The binding site on shikimate kinase from Comamonas posed a problem of mixed chemistry. It was built largely from loops, with leucines and prolines scattered among small polar and charged residues, so a binder had to cover nonpolar surface while satisfying the polar groups beside it. The binder was a 125-residue nanobody, numbered sequentially rather than by an antibody scheme. Nothing was measured at the bench; all structures and outcomes here were computed.

Target sequence: MPTRSIVIFGPRGCGKASQAARLQQHFGLSKVYDTDCEGLTSARQLPRHDTLILANTQPQHCPVRSMSFEQAVRQMAQAPNHAHG

Starting nanobody: QVQLVESGGGVVQPGRSLRLSCAASGSGYFILEMGWYRQAPGKQRELVASIATLSDRTNYADSVKGRFTISRDNSKNTMYLQMNSLKPEDTAVYYCYAKAYDLDDDDYDEDYDYWGQGTQVTVSS

This is the structural model for those sequences.
């Protein structure tokens, strides 16, 4: 079963794009959707599964779960040898 | 459903500024994009500026680049259009626009367009 997607949000330049591979390993996700590069203007474009979604602002009422980049970094620090997916 | 409430329109002289505001309210929706469209008499409604809610990427009509700035207060679902160096050709009815997904929709596939009632901006000497 595919893992649910997650939105990781933080200000432009906070490091979320450079840490994408680590975030993917931590959450068990095989794809990346960077909203800053690819845009998101339709709900059809919002990947529901297997995707690390990078956003520059905290989503409001978004149907995909979300976590701040700072919180995700704290989680990765608590699980330093997390098995890849 | 989404309700959009506009404010800030008026009559000003060329070269002056106005700031438009649009507050989105309601429940059970996820807003993907907000923006401003305008319609002058005898013309089609045209995009002025838009902003995507997750990326904060902006888009502007060529005719307003460098003069207008769209911004958003994420915590209040409110957006703004700062209009500087206004010209007579900016005279139009300005409409707040939002594209939103209805969270009660079973399949997530349908976006809905929501429009405000419009606010008149008139630039004349």
């Amino acid at each position: 079963m595919p893992t649910r997607s997650i939105v990781i949000f933080g200000p432009r330049g906070c490091g979320k794009a450079s840490q994408a591979a680590r975030l993917q390993q931590h959450f068990g996700l095989s794809k990346v959707y960077d909203t800053d590069c690819e845009g998101l203007t339709s709900a059809r474009q919002l990947p529901r599964h297997d995707t690390l979604i990078l956003a520059n602002t905290q989503p409001q009422h978004c149907p995909v779960r979300s976590m701040s980049f700072e919180q995700a970094v704290r989680q990765m620090a608590q699980a330093p040898n997390h098995a890849h997916g | 459903q989404v309700q959009l409430v506009e404010s800030g329109g008026g009559v000003v002289q060329p070269g002056r500024s106005l700031r438009l505001s649009c507050a989105a309210s309601g429940s059970g929706y996820f807003i993907l994009e907000m923006g401003w469209y305008r319609q002058a008499p005898g013309k089609q409604r045209e995009l002025v500026a838009s902003i995507a809610t997750l990326s904060d990427r902006t888009n502007y009509a060529d005719s307003v680049k460098g003069r207008f700035t769209i911004s958003r207060d994420n915590s209040k679902n409110t957006m703004y259009l700062q209009m500087n160096s206004l010209k007579p050709e900016d005279t139009a009815v300005y409409y707040c626009y939002a594209k939103a997904y209805d969270l009660d929709d079973d399949d997530y596939d349908e976006d809905y367009d929501y429009w405000g009632q419009g606010t008149q901006v008139t630039v004349s000497s």

In the starting model, the binder's CDR2 loop lay against target T35 and the stretch from A55 to P59. CDR1 met target L40 to A43 and H61 to P63, and CDR3 reached target T41 to R48, as well as P63. Each step was compared with the parent sequence, meaning the best design up to that point.

## Step 1: L54->R

Computed for L54->R in CDR2: much weaker binding to the target. The leucine had packed against target T35, L40, A55 and P59, while its backbone hydrogen-bonded to target N56 and T57. With arginine, no reliable complex emerged. A long, charged side chain probably could not be accommodated in this largely nonpolar pocket, and the leucine stayed.

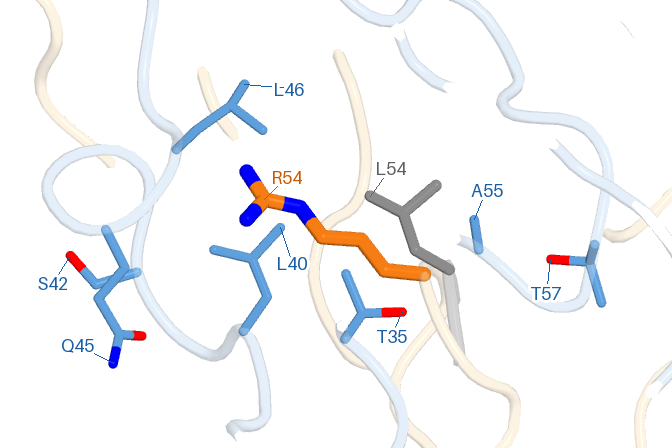
L54->R overlaid on the parent pose near target T35, L40, A55 and T57, with the old side chain gray, the new one orange and target residues blue. Throughout, dashed lines are the polar contacts of just the one model drawn; the text follows the consensus of the predictions, so the two can differ.

## Step 2: Y29->N, A52->Q

Binding to the target was assessed for Y29->N with A52->Q, and the variant was predicted to bind more strongly than the parent sequence. In CDR1, position 29 only grazed target H61 before and after. In CDR2, alanine had made no lasting contact, whereas glutamine reached target G39 and T41 and hydrogen-bonded to the backbone of target L40. That amide was the likelier source of the gain, though it was not tested alone. Both substitutions were carried forward.

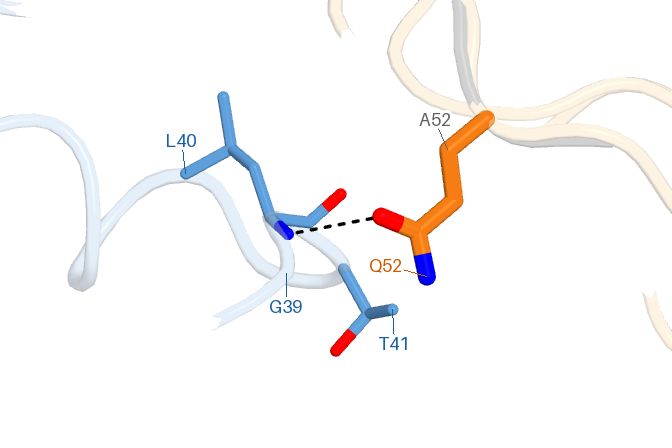
A52->Q beside target G39, L40 and T41.

## Step 3: L32->W, S55->W, Y101->T, D111->G

The variant carrying L32->W, S55->W, Y101->T and D111->G was predicted to bind far less tightly than the parent sequence. No dependable pose was found. Bulky indoles replaced the leucine against target L40, S42 and A43 and the serine against target T35. CDR3 gave up a ring that had covered target A43 and P63, and a carboxylate bonded to target S42. Crowding and lost contacts were both plausible, and the set was dropped.

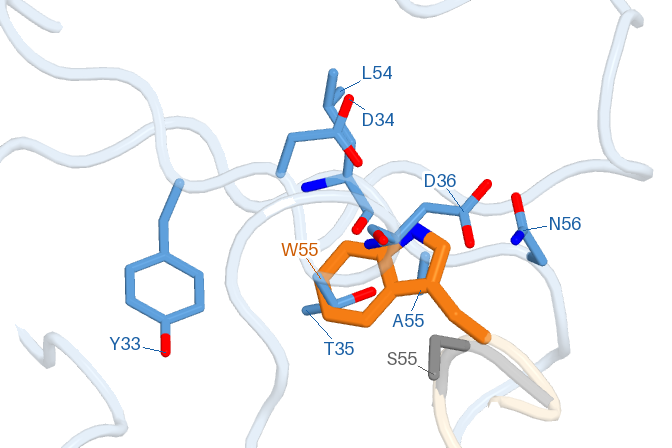
S55->W overlaid on the parent pose near target T35, D36 and N56.

## Step 4: N29->H, T53->D, S55->M, D111->F

N29->H, T53->D, S55->M and D111->F were evaluated together for their effect on binding, and the computed call was strongly unfavorable. The variant could not be placed with confidence. Binder T53 and S55 had made backbone hydrogen bonds, the former to target T57 and the latter to target R12 and N56. Added charge and bulk may have disturbed these, while phenylalanine could not replace the polar bonds of binder D111. None was kept.

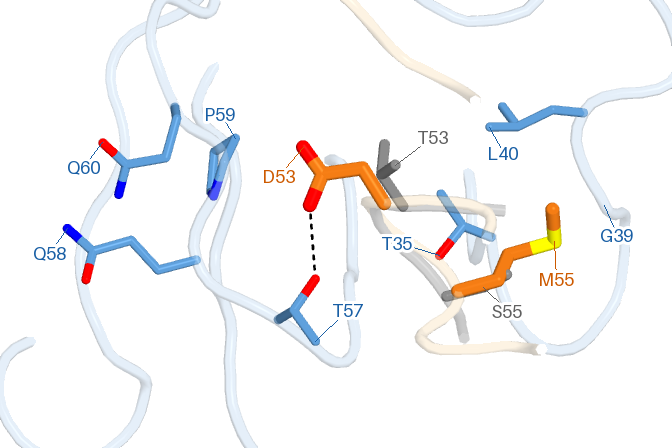
S55->M and T53->D near target T35, L40, T57 and P59.

## Step 5: N29->F, T53->S, Y101->L, D106->E

Computed for N29->F, T53->S, Y101->L and D106->E: tighter binding to the target. The substituted positions behaved much as before. Phenylalanine skimmed target H61, serine kept the backbone bond to target T57, leucine covered target A43 and P63, and glutamate found no steady partner.

Elsewhere, binder D107 gained a backbone hydrogen bond to target R48, and binder L32 moved from target L40 to T41. Binder D111 lost its bond to target S42, and binder L103 left target H61. These shifts did not clearly explain the gain. The variant became the parent sequence.

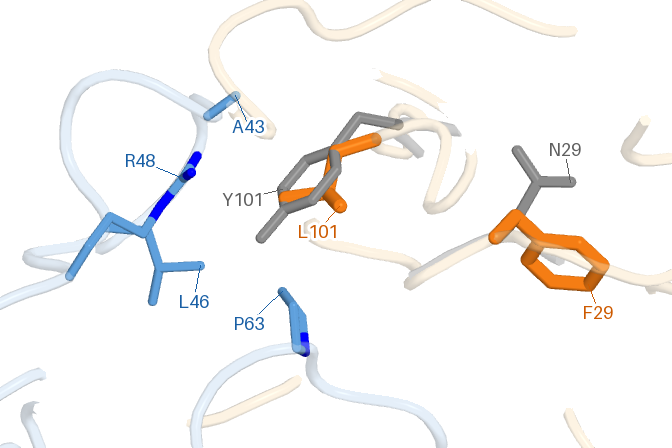
Y101->L and N29->F, with target A43, L46, R48 and P63.

## Step 6: R57->P, D109->N

For R57->P with D109->N, the modelled binding was far weaker than that of the parent sequence. No credible complex formed. The CDR2 arginine had rested on target D36, a natural neighbor for a positive charge, while the CDR3 aspartate had only brushed target A43, R44 and R48. Proline, which also constrains the backbone, was the more likely cause, but the two were not separated. Both were discarded.

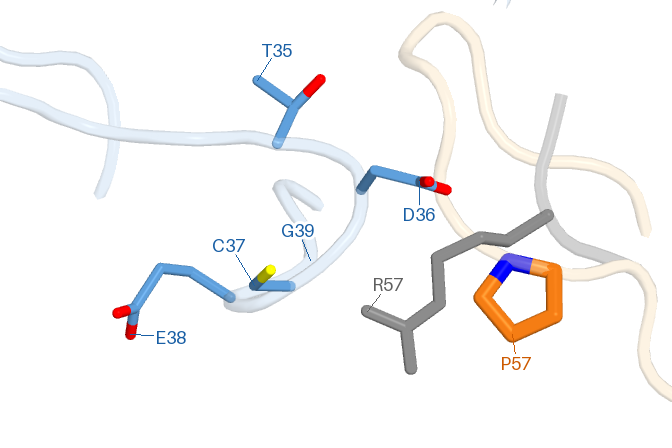
R57->P overlaid on the parent pose near target T35, D36 and G39.

## Step 7: F29->I, F30->H, S53->L, Y108->F

The F29->I, F30->H, S53->L and Y108->F variant was expected to bind much less tightly than the parent sequence. Histidine still lay on target H61, C62 and P63, and added a hydrogen bond to the backbone of target Q60. Position 29 stayed peripheral, and position 53 kept its bond to target T57. Position 108 still packed on target R48 and P63 but lost its backbone bond to R48. Such modest changes did not account for so large a drop, and the parent sequence stood.

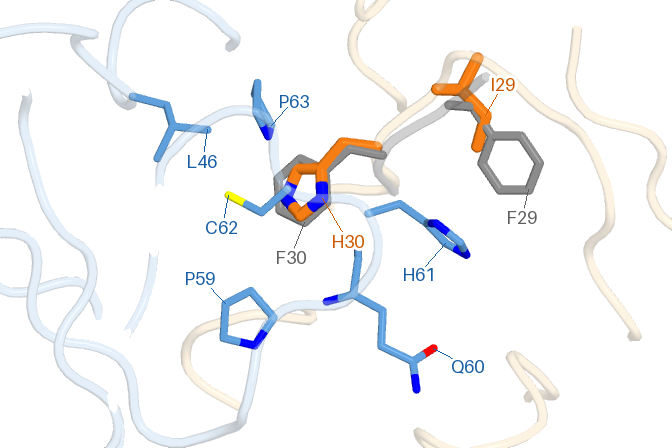
F30->H and F29->I near target Q60, H61, C62 and P63.

## Step 8: D107->W

D107->W in CDR3 was evaluated for its effect on binding, and the predicted effect was about neutral. The backbone hydrogen bond to target R48 gave way to a glancing contact. Binder L103 regained target H61, while framework N74 lost its packing on target Q60. Neither the charge nor the bond at position 107 seemed essential, but the aspartate was retained.

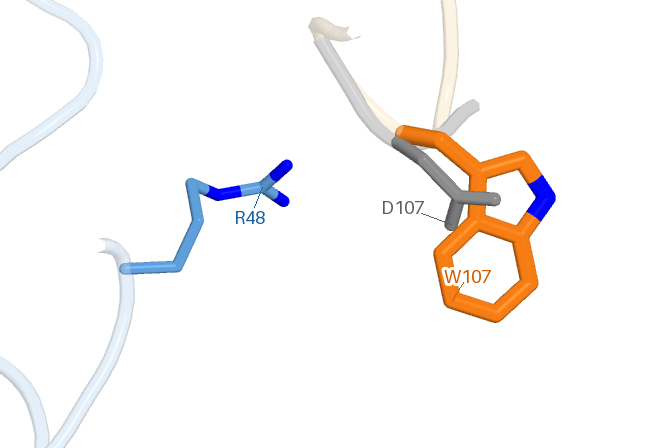
D107->W beside target R48.

## Step 9: F30->S, L54->M, S55->H, L101->P

Computed for F30->S, L54->M, S55->H and L101->P: much weaker binding to the target. The variant had no trustworthy pose. It had lost the ring covering target H61 to P63 and the leucine on target A43 and P63, and both CDR2 residues next to target T35 had changed shape. Any of these could have contributed, and all were set aside.

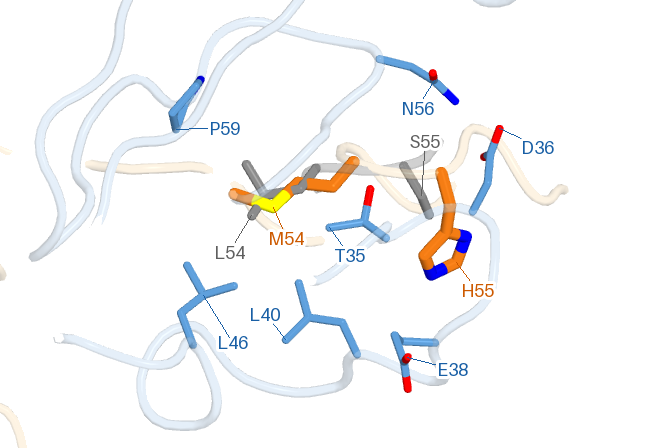
L54->M and S55->H near target T35, D36, L40 and P59.

## Step 10: D56->G

Binding was assessed for D56->G in CDR2, and the variant was predicted to bind less strongly than the parent sequence. Aspartate had packed against target T57, which glycine hardly reached. Next door, binder R57 exchanged its packing on target D36 for a hydrogen bond to that residue's backbone. The aspartate may have both supplied contact and steadied the loop, and it stayed.

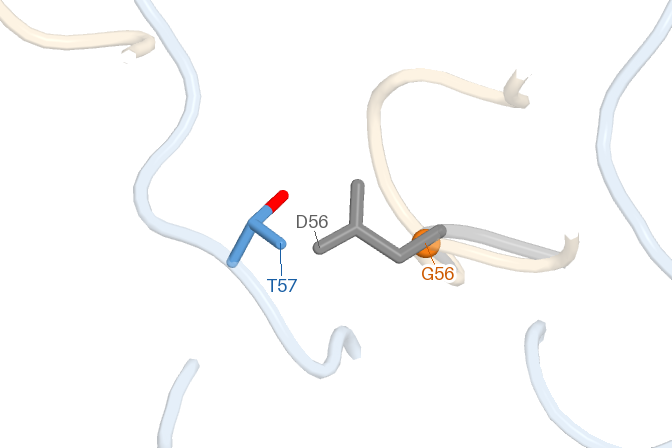
D56->G beside target T57.

## Step 11: S55->D, L101->N, D107->K, Y108->Q

The variant with S55->D, L101->N, D107->K and Y108->Q was modelled as binding far less tightly than the parent sequence. The pose shifted, none of the new residues held a steady contact, and binder Q52 let go of target L40 and T41. Polar side chains had replaced the cover on target P63, and like charges may have been brought near target D36 and R48. The set was dropped.

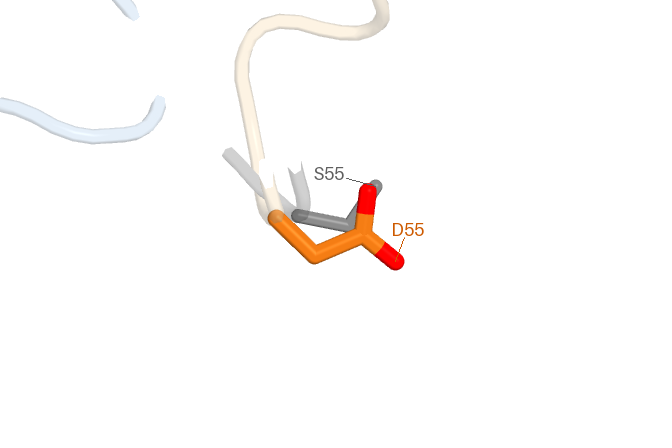
S55->D with the parent binder overlaid on the variant's pose, and no target residue close enough to be drawn.

## Step 12: L103->S

L103->S in CDR3 was evaluated for its effect on binding, and the computed call was favorable. Leucine had packed on target P63, whereas serine only grazed target H61 and P63. Binder F30, however, now extended onto target L46 and P59, and binder R57 onto target G39, although binder N74 and D111 each lost some packing. Removing bulk may have let the phenylalanine settle more fully into its nonpolar patch. The serine was carried forward.

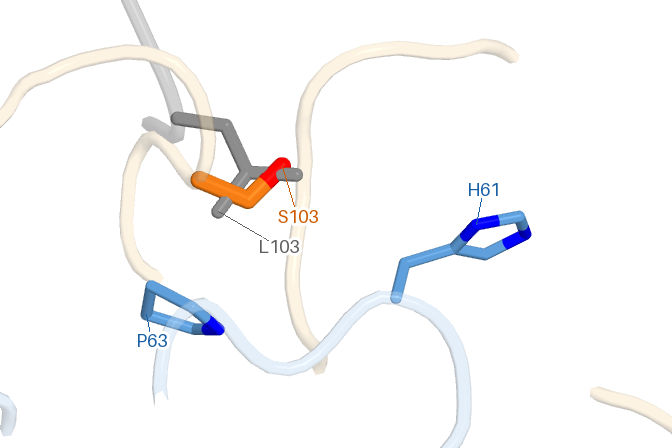
L103->S beside target H61 and P63.

## Step 13: S55->I

Computed for S55->I in CDR2: much weaker binding to the target. Isoleucine packed on target T35, D36 and G39, but the backbone hydrogen bonds to target R12 and N56 disappeared, as did the bond from binder S53 to target T57. The branched side chain apparently pushed the loop out of register, and the added packing did not compensate. Serine was retained.

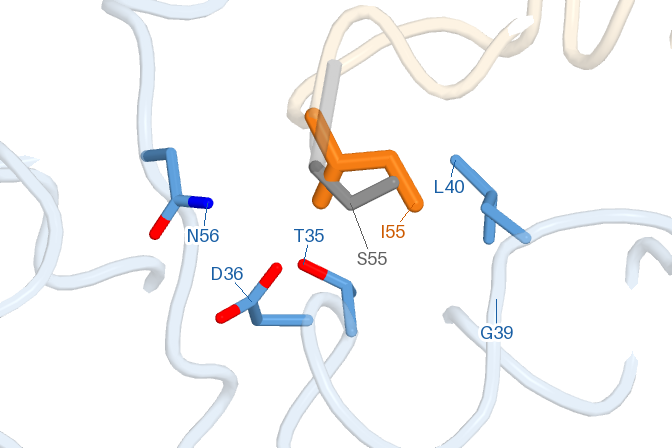
S55->I among target T35, D36, G39 and N56.

## Step 14: S55->P

When binding was assessed for S55->P, the prediction fell far below the parent sequence. No reliable pose remained. Proline lacks a backbone NH and restricts the chain, so it probably could not reproduce the serine's bonding to target R12 and N56. As with the bulkier and charged replacements, this suggested a tight fit at position 55, and the serine stayed.

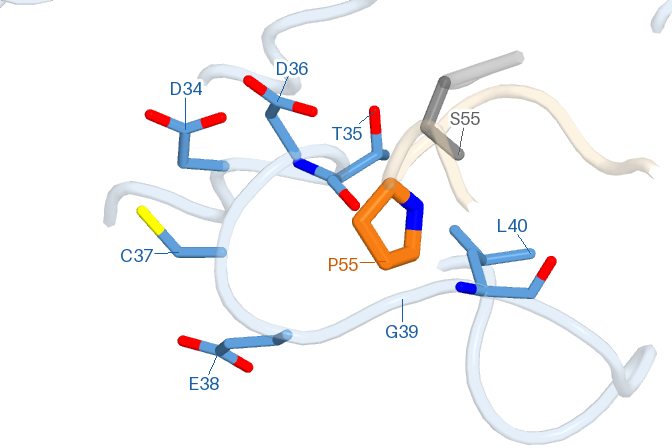
S55->P overlaid on the parent pose near target T35, D36 and G39.

## Step 15: F30->L, D56->E, R57->S, D109->L

The F30->L, D56->E, R57->S and D109->L variant was predicted to bind much less tightly than the parent sequence. Phenylalanine had spanned target L46, P59 and H61 to P63, but leucine held only C62. Serine largely withdrew from target D36 and G39, glutamate kept target T57, and position 109 remained marginal. Binder Q52 and S53 also lost their hydrogen bonds. Shrinking side chains in both CDR1 and CDR2 probably loosened the interface, and nothing was kept.

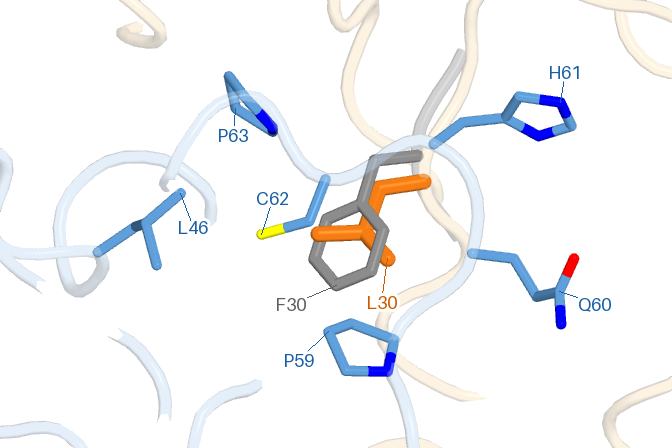
F30->L against target L46, P59, H61, C62 and P63.

## Step 16: L32->G, D56->S

L32->G and D56->S were evaluated together, and the predicted effect on binding was strongly unfavorable. Glycine gave up the CDR1 leucine's packing on target T41 and S42, and serine scarcely reached target T57. Binder Q52 and L54 moved against target L40, but L54 lost a hydrogen bond to target T57. The smaller residues seemingly left gaps that this rearrangement could not fill. Both were discarded.

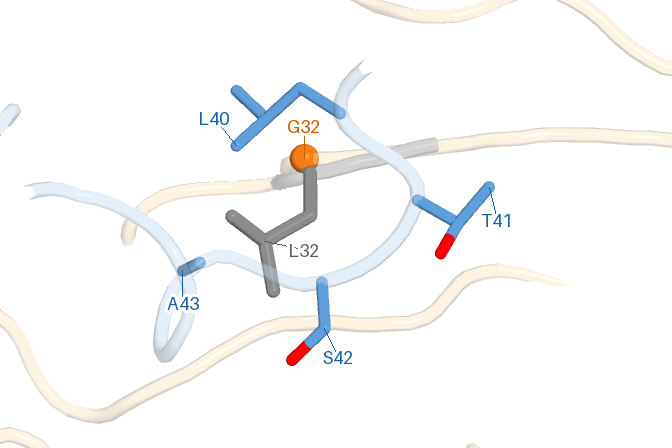
L32->G near target L40, T41, S42 and A43.

## Step 17: L54->F, S103->E

Computed for L54->F with S103->E: much weaker binding to the target. The ring kept the leucine's packing partners and also reached target V7, L40, L46 and C62, while glutamate only skimmed target H61. The backbone pairing with target N56 and T57 survived, but a further bond to T57 was lost, along with that from binder K99 to target T41. The ring may have overfilled the pocket, though the glutamate could not be excluded as a cause. The parent sequence stood.

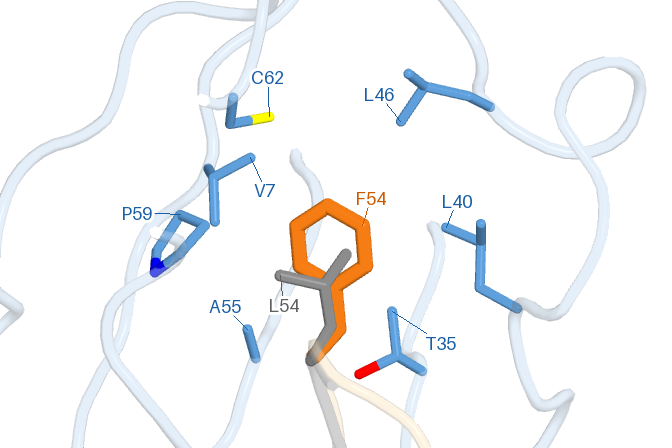
L54->F among target V7, T35, L40, L46, A55, P59 and C62.

## Step 18: L54->H, R57->Q, L101->W, S103->E

Binding was assessed for L54->H, R57->Q, L101->W and S103->E, and the variant was predicted to bind far less strongly than the parent sequence. No convincing complex was obtained. A polar ring replaced the leucine against target A55 and P59, the positive charge beside target D36 was removed, and both residues near target P63 grew. Their effects could not be separated, and none was adopted.

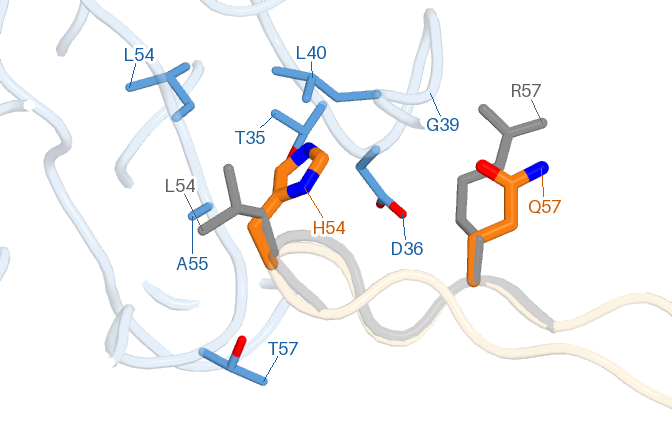
L54->H and R57->Q overlaid on the parent pose near target T35, D36, L40 and T57.

## The resulting design

The best design came from step 12 and carried Y29->F, A52->Q, T53->S, Y101->L, L103->S and D106->E. It was predicted to bind far better than the starting nanobody, with a confidently modelled interface.

Final sequence: QVQLVESGGGVVQPGRSLRLSCAASGSGFFILEMGWYRQAPGKQRELVASIQSLSDRTNYADSVKGRFTISRDNSKNTMYLQMNSLKPEDTAVYYCYAKALDSDDEDYDEDYDYWGQGTQVTVSS

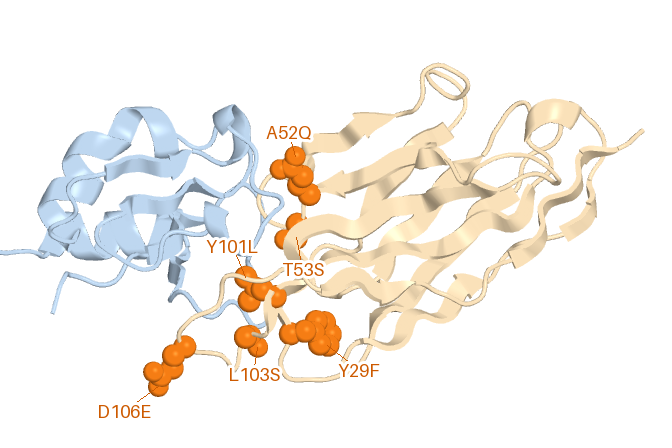
The whole final complex, with the target pale blue, the binder pale orange and side chains that differ from the start as orange spheres.

## What the predictions favored

The predictions favored a CDR2 that hydrogen-bonded through its backbone to target R12, N56 and T57. The clearest preferences were leucine at binder position 54, against target T35, A55 and P59, and a small serine at 55. Around them, the best design used glutamine at 52 to reach the backbone of target L40, serine at 53, aspartate at 56 against target T57, and arginine at 57 beside target D36.

In CDR1, the models favored a broad nonpolar ring at 30 over target L46 and P59 to P63, and leucine at 32 on target T41 and S42, although neither position was varied alone. In CDR3, they favored a small residue at 103, with L101 and Y108 covering target A43 and P63. Binder K99 and D111 bonded to the backbone of target T41 and A43. Binder D107 formed a salt bridge with target R48 in the final model, though it had earlier tolerated tryptophan.

The changes to avoid were arginine at 54, branching or proline at 55, and removal of the side chain at 56. Other replacements at 54 and 55, and smaller residues at 30 and 32, also fared poorly, but only in combinations. Extra packing was not predicted to help where it came at the cost of the CDR2 backbone hydrogen bonds.